# A minibinder against a 4Fe-4S ferredoxin-type protein

The target is a 4Fe-4S ferredoxin-type domain-containing protein from unclassified Nitrospirota.

Target sequence: MGKVVINIEFCKGCELCTTACTKKLLKVGCAFNKSGYYAVEYCGADGECTGCALCAEMCPDAAIEVWK

Starting binder: SHLMRFRIGGKEITISAKEFDRFLEADPKLVAEFAKALKERLRSIPPKKNISPTRQHVEILADLVAKKFPGVSEFDALRLGVRIHRRVHPLLQ

Backbone model:
């Protein structure tokens, strides 16, 4: 069981992490962050994340941490 | 971490993202070559509508990776492109 932690202020909205998650647990949020981007958000239920960390690996801005 | 597979000089290589980061660290000339190639591509390719510049840059780098390292999957080329982008981005100024 894993947990995704996203620093929304680091995210530049490239959406590469959404392509990495096979369970589709990430989506673009509705509000701009301080840098003017729609940051990605975790949209899965508790316990759906496997902790694989591919989303964090795919983030060019190091905005994502994954905890097990 | 998840391993990536591709060929270098006809030899199959299996490597993690951390191992690739160390490879890039040891070869700043390779990083400079990717930076130059990315800059050249950006002159000839218009900005894509509705995608971030970061995404476009990573996609271009993934295409360059696929040409330099035959046999890499489309997804692994993107993973490598992200690692390269982190080192190339400061050089673009």
């Amino acid at each position: 069981m894993g947990k995704v932690v996203i620093n929304i202020e680091f995210c530049k909205g490239c959406e590469l992490c959404t392509t990495a998650c096979t369970k589709k647990l990430l989506k673009v949020g509705c509000a701009f962050n301080k840098s003017g981007y729609y940051a990605v958000e975790y949209c899965g239920a508790d316990g759906e994340c496997t902790g694989c960390a591919l989303c964090a690996e795919m983030c060019p801005d190091a905005a994502i941490e994954v905890w097990k | 971490s998840h391993l990536m597979r591709f060929r270098i000089g006809g030899k199959e290589i299996t490597i993690s993202a951390k191992e690739f980061d160390r490879f890039l660290e040891a070869d700043p000339k390779l990083v400079a070559e990717f930076a130059k190639a990315l800059k050249e591509r950006l002159r000839s390719i218009p900005p894509k509508k509705n995608i971030s510049p970061t995404r476009q840059h990573v996609e271009i780098l993934a295409d360059l990776v696929a040409k330099k390292f035959p046999g890499v999957s489309e997804f692994d080329a993107l993973r490598l492109g992200v690692r390269i982008h982190r080192r190339v981005h400061p050089l673009l100024q």

All structures and binding outcomes here are computed predictions, and none has been measured in an assay.

## The binder's loops and helices

Step 1 changes binder leucine 3 to proline and phenylalanine 69 to tyrosine, which does essentially nothing to predicted binding. Both sit in loops and make no lasting contact with the target, before or after. The starting design remains the baseline, the best design so far, on which each step builds.

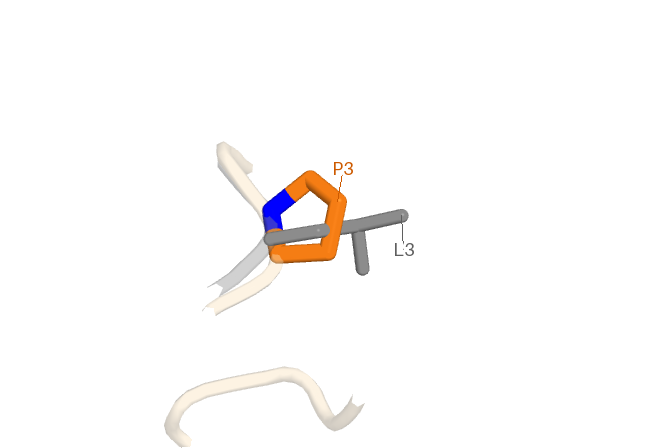
Leucine 3 to proline, with no target residue near enough to draw; close-ups show old side chains in gray, new ones in orange and target residues in blue. In every panel, a dashed line is a polar contact in that particular model; only those that persist from model to model count as bonds in the text.

Step 2 changes phenylalanine 75 to tryptophan and leucine 78 to glutamate, and the modelled complex binds far less tightly than the baseline. Both lie in the binder's fourth helix, where Phe75 rests on target Ala20, Leu54 and Met58, and Leu78 grazes target Leu16 and Met58. The variant has no reliable placement, perhaps because this nonpolar patch suits neither a larger ring nor a charge.

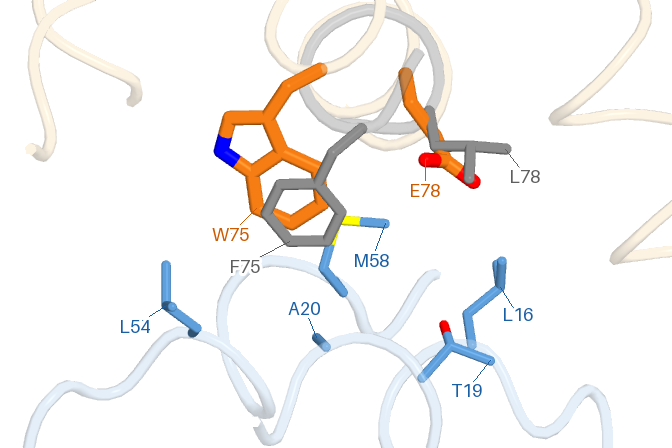
Phenylalanine 75 to tryptophan and leucine 78 to glutamate, beside target Leu16, Ala20, Leu54 and Met58.

In step 3, arginine 55 to methionine with arginine 86 to alanine seems, in the model, to strongly disfavor complex formation. Arg55, in the third helix, hydrogen bonds to the backbone of target Cys14 and Glu15 and lies against Cys14 and Leu16. Arg86, in the fourth, bonds to the backbone of target Cys59 and covers Pro60. Neither new side chain can donate such bonds, which may explain why no dependable complex emerges.

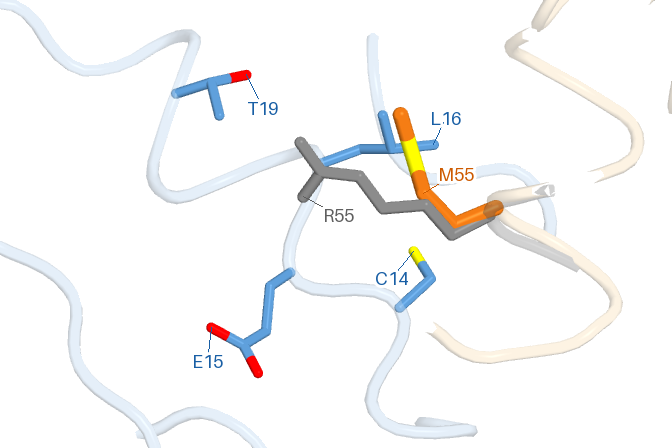
Arginine 55 to methionine, overlaid on the baseline pose near target Cys14, Glu15 and Leu16.

Step 4 changes serine 52 to proline and arginine 86 to threonine, and predicted binding moves neither up nor down. Loop residue Ser52 only brushes target Lys12, Gly13 and Cys14, whereas Pro52 settles against Cys14. Thr86 keeps no regular contact. Unless the proline compensates, Arg86 is dispensable, making Arg55 the likelier loss in step 3. The baseline stays.

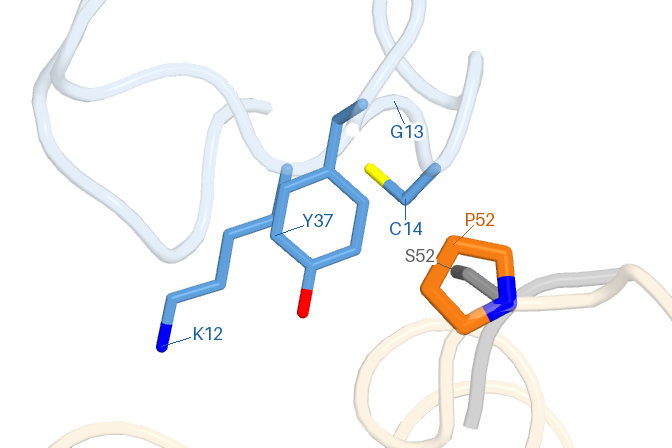
Serine 52 to proline, near target Lys12, Gly13 and Cys14.

In step 5, phenylalanine 75 to methionine with arginine 83 to aspartate is expected to lower affinity sharply. The model cannot place this variant with confidence. Methionine lacks the flat ring that covers target Ala20, Leu54 and Met58. Aspartate, also in the fourth helix, cannot supply Arg83's hydrogen bond to the backbone of target Glu57 and may be repelled by that residue's charge.

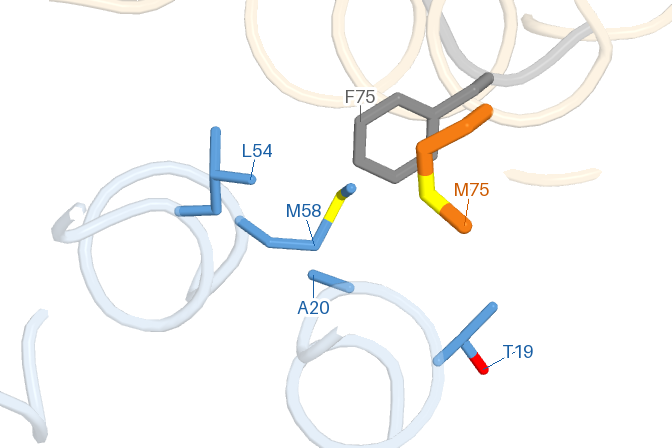
Phenylalanine 75 to methionine, beside target Ala20, Leu54 and Met58.

Step 6 changes valine 58 to alanine and arginine 86 to isoleucine, and the effect on predicted binding is a large reduction, with no trustworthy pose. Binder Val58, in the third helix, leans on target Leu16, which alanine may be too short to reach. Since step 4 tolerates losing Arg86, suspicion falls on Ala58.

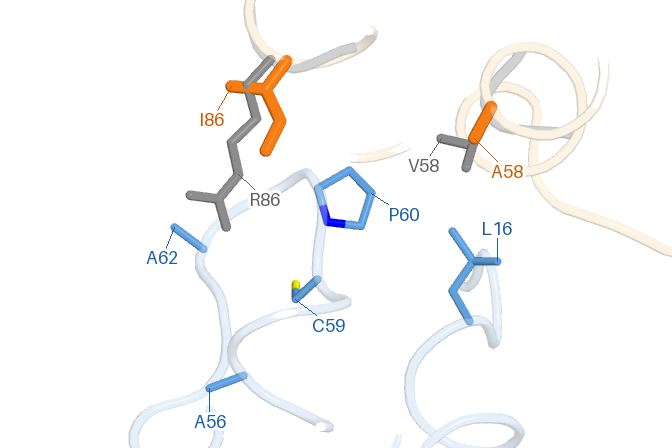
Valine 58 to alanine and arginine 86 to isoleucine, overlaid on the baseline pose near target Leu16, Cys59 and Pro60.

## Around target Glu57, Met58 and Pro60

Step 7 changes leucine 78 to isoleucine and valine 82 to alanine, and the modelled complex binds more tightly than the baseline. Ile78 now rests on target Met58, and Ala82, one helical turn along, keeps valine's contacts with Met58 and Pro60. Binder Val58 and His85 also reach Pro60, and Arg83 lies against Glu57, although Arg55 loses its bond to Glu15. The smaller residue at 82 plausibly lets the helix sit closer. Both replacements enter the new baseline.

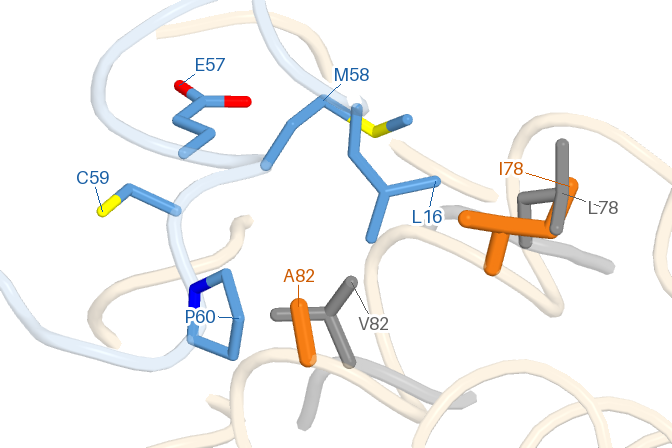
Leucine 78 to isoleucine and valine 82 to alanine, beside target Met58 and Pro60.

In step 8, arginine 79 to lysine with alanine 82 to phenylalanine appears to strongly disfavor the predicted complex, whose arrangement becomes uncertain. Binder Arg79 forms a salt bridge with target Glu57 and lies along Met58. Lysine keeps the charge but not the broad guanidinium group, and a ring at 82 may crowd Met58 and Pro60.

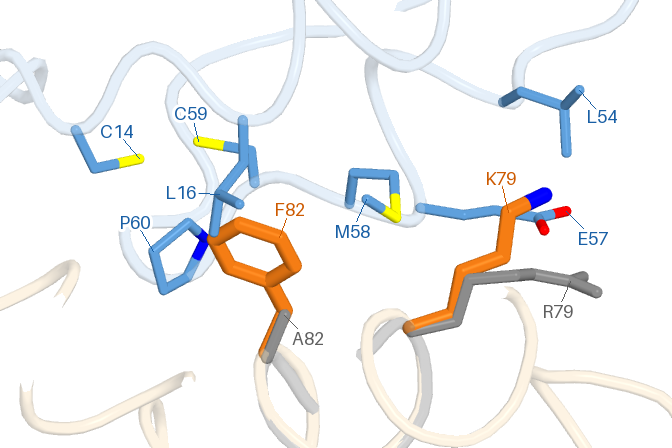
Arginine 79 to lysine and alanine 82 to phenylalanine, overlaid on the baseline pose near target Glu57, Met58 and Pro60.

Step 9 changes serine 52 to glycine and arginine 79 to histidine, and computed binding moves steeply downward. No convincing pose remains. Shorter and mostly neutral, histidine is a poor partner for target Glu57, while glycine may loosen the binder's loop.

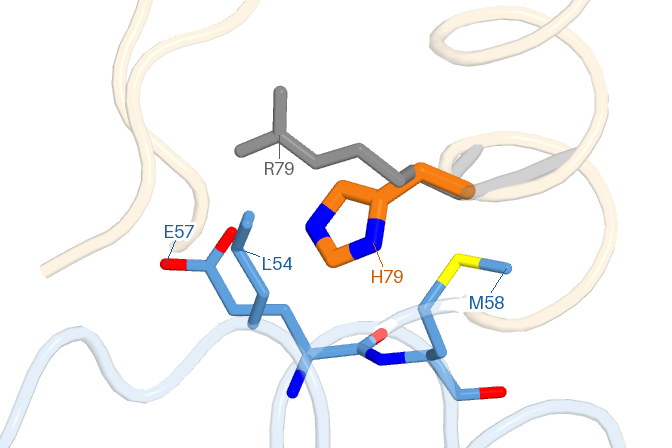
Arginine 79 to histidine, overlaid on the baseline pose near target Leu54, Glu57 and Met58.

In step 10, alanine 82 to valine with histidine 89 to glutamate is expected to lower affinity. Val82 still meets target Met58 and Pro60, but binder Arg83 no longer lies against Glu57. Farther along the helix, His89 hydrogen bonds to target Lys12, whereas Glu89 only skims it despite their opposite charges.

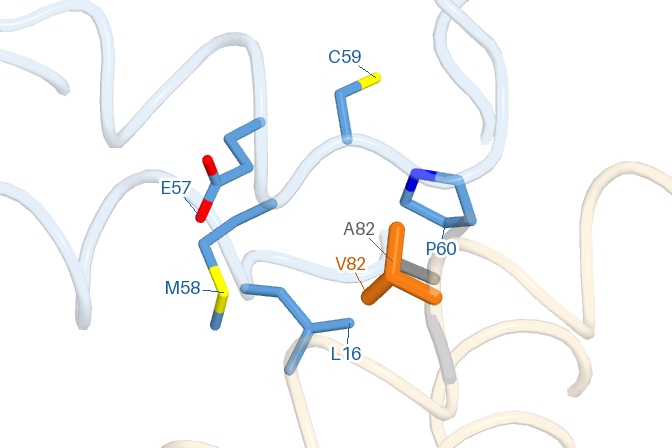
Alanine 82 to valine, beside target Glu57, Met58 and Pro60.

Step 11 changes arginine 55 to tyrosine and arginine 79 to glutamate, which greatly reduces predicted binding and leaves the placement unresolved. Tyrosine probably cannot reproduce arginine's bond to the backbone of target Cys14, and Glu79 would set a negative charge against target Glu57.

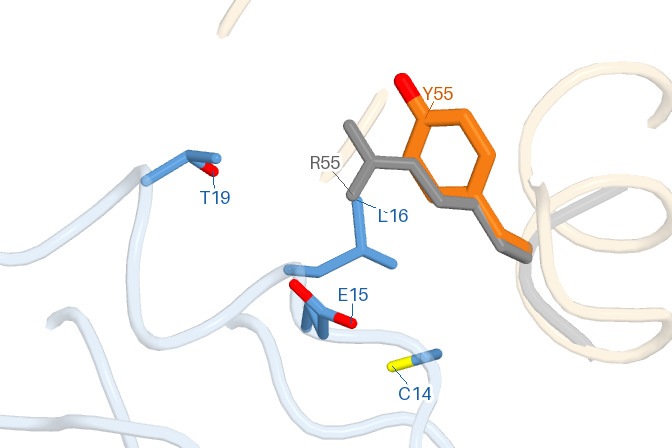
Arginine 55 to tyrosine, overlaid on the baseline pose near target Cys14, Glu15 and Leu16.

Step 12 changes lysine 11 to glutamate and alanine 82 to valine, and the computed complex is much weaker than the baseline. Position 11, on a binder strand, has no lasting target contact in either form. Val82 keeps its partners, but binder Arg83 again stops resting on Glu57, and the bonds from Arg86 to the target's Ala56 backbone and from His89 to Lys12 disappear. Valine may prop the helix away, though the contacts do not show what Glu11 contributes.

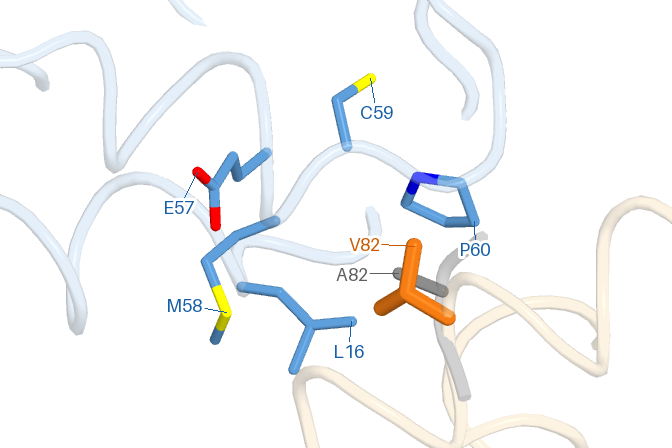
Alanine 82 to valine, near target Leu16, Glu57, Met58 and Pro60.

## The target's Cys14 loop and the Leu54 patch

In step 13, serine 52 to proline with phenylalanine 75 to glutamate seems to strongly disfavor the modelled complex, which lacks a reliable pose. Pro52 is tolerated in step 4, so the likelier cause is a carboxylate facing the nonpolar target residues Ala20, Leu54 and Met58.

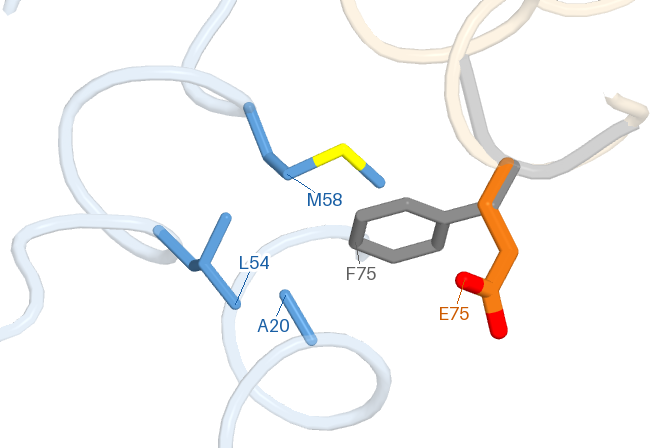
Phenylalanine 75 to glutamate, overlaid on the baseline pose near target Ala20, Leu54 and Met58.

Step 14 changes histidine 2 to phenylalanine and arginine 55 to asparagine, and predicted binding falls a long way. Binder loop residue His2 rests on target Leu54, as phenylalanine conceivably could. Asparagine can donate hydrogen bonds but may be too short to reach target Cys14. With the pose uncertain, neither idea can be checked.

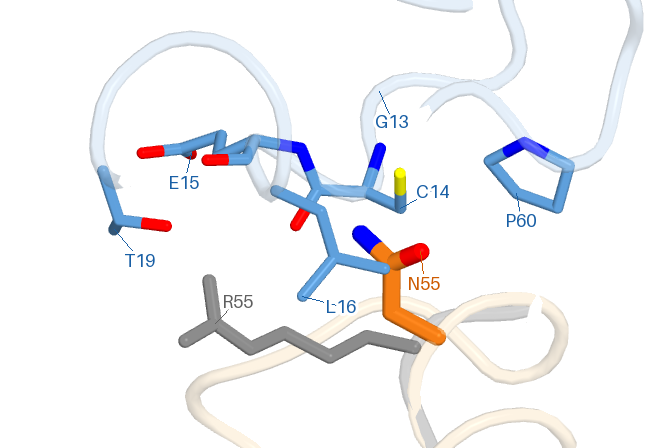
Arginine 55 to asparagine, overlaid on the baseline pose near target Cys14, Glu15 and Leu16.

In step 15, phenylalanine 75 to alanine with alanine 82 to isoleucine is expected to lower affinity greatly, and no secure placement is found. Ala75 would uncover the patch around target Leu54, while Ile82 adds bulk against Met58 and Pro60, where even valine accompanies poorer predictions.

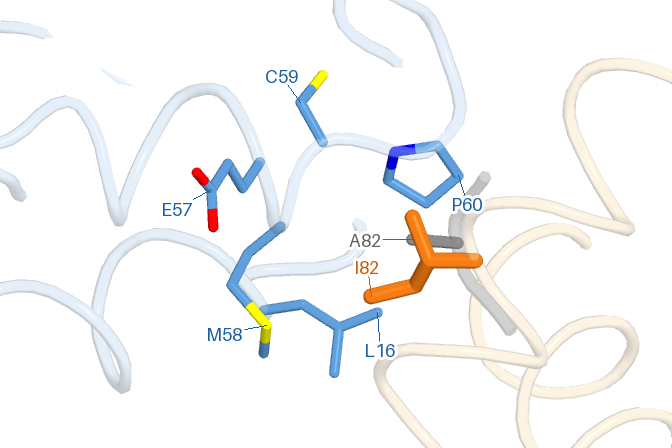
Alanine 82 to isoleucine, beside target Met58 and Pro60.

Step 16 changes alanine 17 to threonine and arginine 55 to glutamate, which cuts predicted binding severely and yields no credible pose. Ala17, in the binder's first helix, touches target Glu57, where threonine may be cramped. Glutamate cannot donate Arg55's bond to the Cys14 backbone and would bring negative charge near target Glu15.

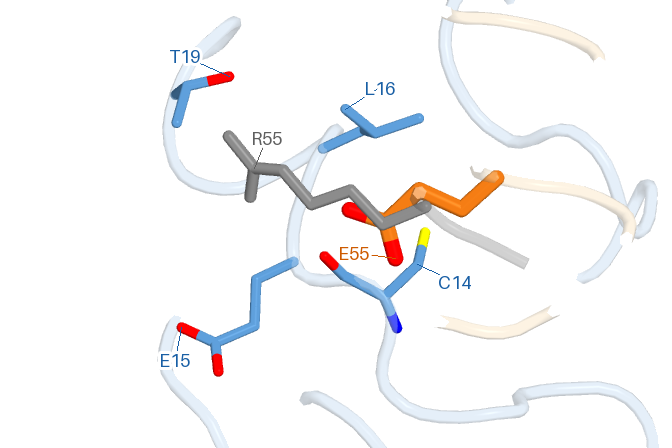
Arginine 55 to glutamate, beside target Cys14, Glu15 and Leu16.

## The edges of the interface

Step 17 changes serine 1 to glycine and serine 52 to aspartate, and the modelled complex binds far less tightly than the baseline. Gly1 gives up serine's hydrogen bond to target Glu57. Asp52 gains contact with target Lys12 and Tyr37, hydrogen bonding to the latter. However, binder Thr54 leaves Cys14, Arg83 stops resting on Glu57, and His89 loses Lys12. The new contacts may come at the cost of the overall fit.

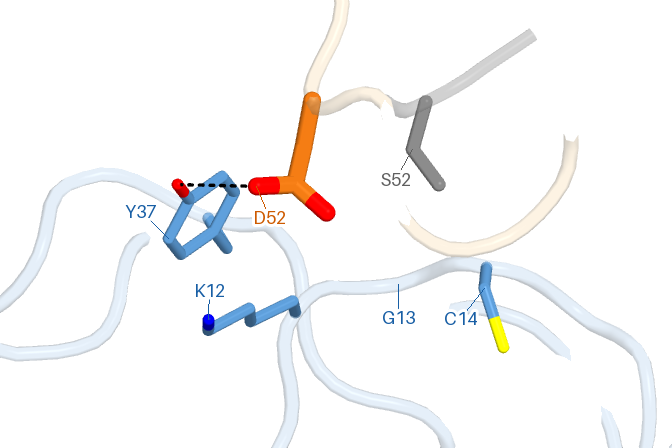
Serine 52 to aspartate, near target Lys12, Cys14 and Tyr37.

In step 18, isoleucine 78 to leucine with arginine 86 to isoleucine strongly favors complex formation in the model. Leu78 stays on target Met58. Ile86 keeps the contact with target Pro60, giving up arginine's backbone bonds to Ala56 and Cys59 and its contact with Ala62. Binder Arg83 now bonds to the Ala56 backbone, His85 bonds to the Pro60 backbone, and Arg79 reaches Leu54. A compact nonpolar residue may suit the proline ring while leaving the polar work to neighbors. Both replacements are kept, and Ile86's presence here further implicates Ala58 in step 6.

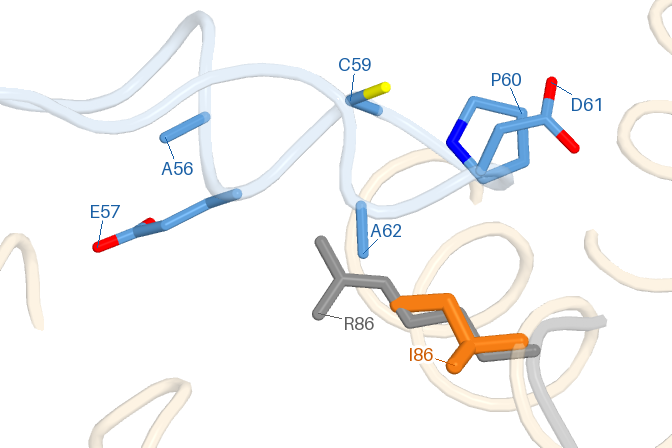
Arginine 86 to isoleucine, beside target Ala56, Cys59, Pro60 and Ala62.

## What the target asks of a binder

The step 18 design is the best overall, with a confidently modelled interface and far better predicted binding than the start. Because position 78 returns to leucine, its only net replacements are valine 82 to alanine and arginine 86 to isoleucine.

Final binder: SHLMRFRIGGKEITISAKEFDRFLEADPKLVAEFAKALKERLRSIPPKKNISPTRQHVEILADLVAKKFPGVSEFDALRLGARIHIRVHPLLQ

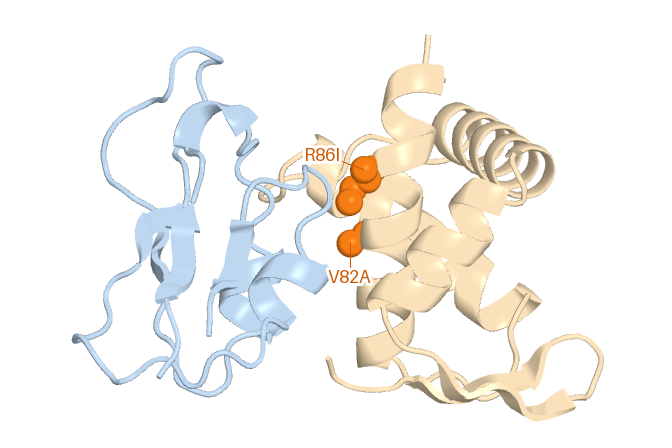
The whole final complex, with the target in pale blue, the binder in pale orange and side chains that differ from the start as orange spheres.

Replacements come in pairs throughout, so individual roles remain inferences. The predictions favor nonpolar cover for the target's exposed hydrophobic residues: binder Phe75 on Ala20, Leu54 and Met58, Val58 on Leu16 and Pro60, and leucine or isoleucine at 78 on Met58. They favor a small alanine at 82, against Met58 and Pro60, and a compact isoleucine at 86, over Pro60.

Around this core, they favor long hydrogen bond donors: binder Arg55 for the target's Cys14 backbone, Arg79 for the Glu57 side chain and Arg83 for the Ala56 and Glu57 backbone. Binder Ser1, His85 and His89 add bonds to target Glu57, Pro60 and Lys12, respectively.

The predictions argue against replacing Phe75 or those three arginines, shrinking Val58, enlarging Ala82, or placing acidic side chains against the nonpolar patch or near target Glu57.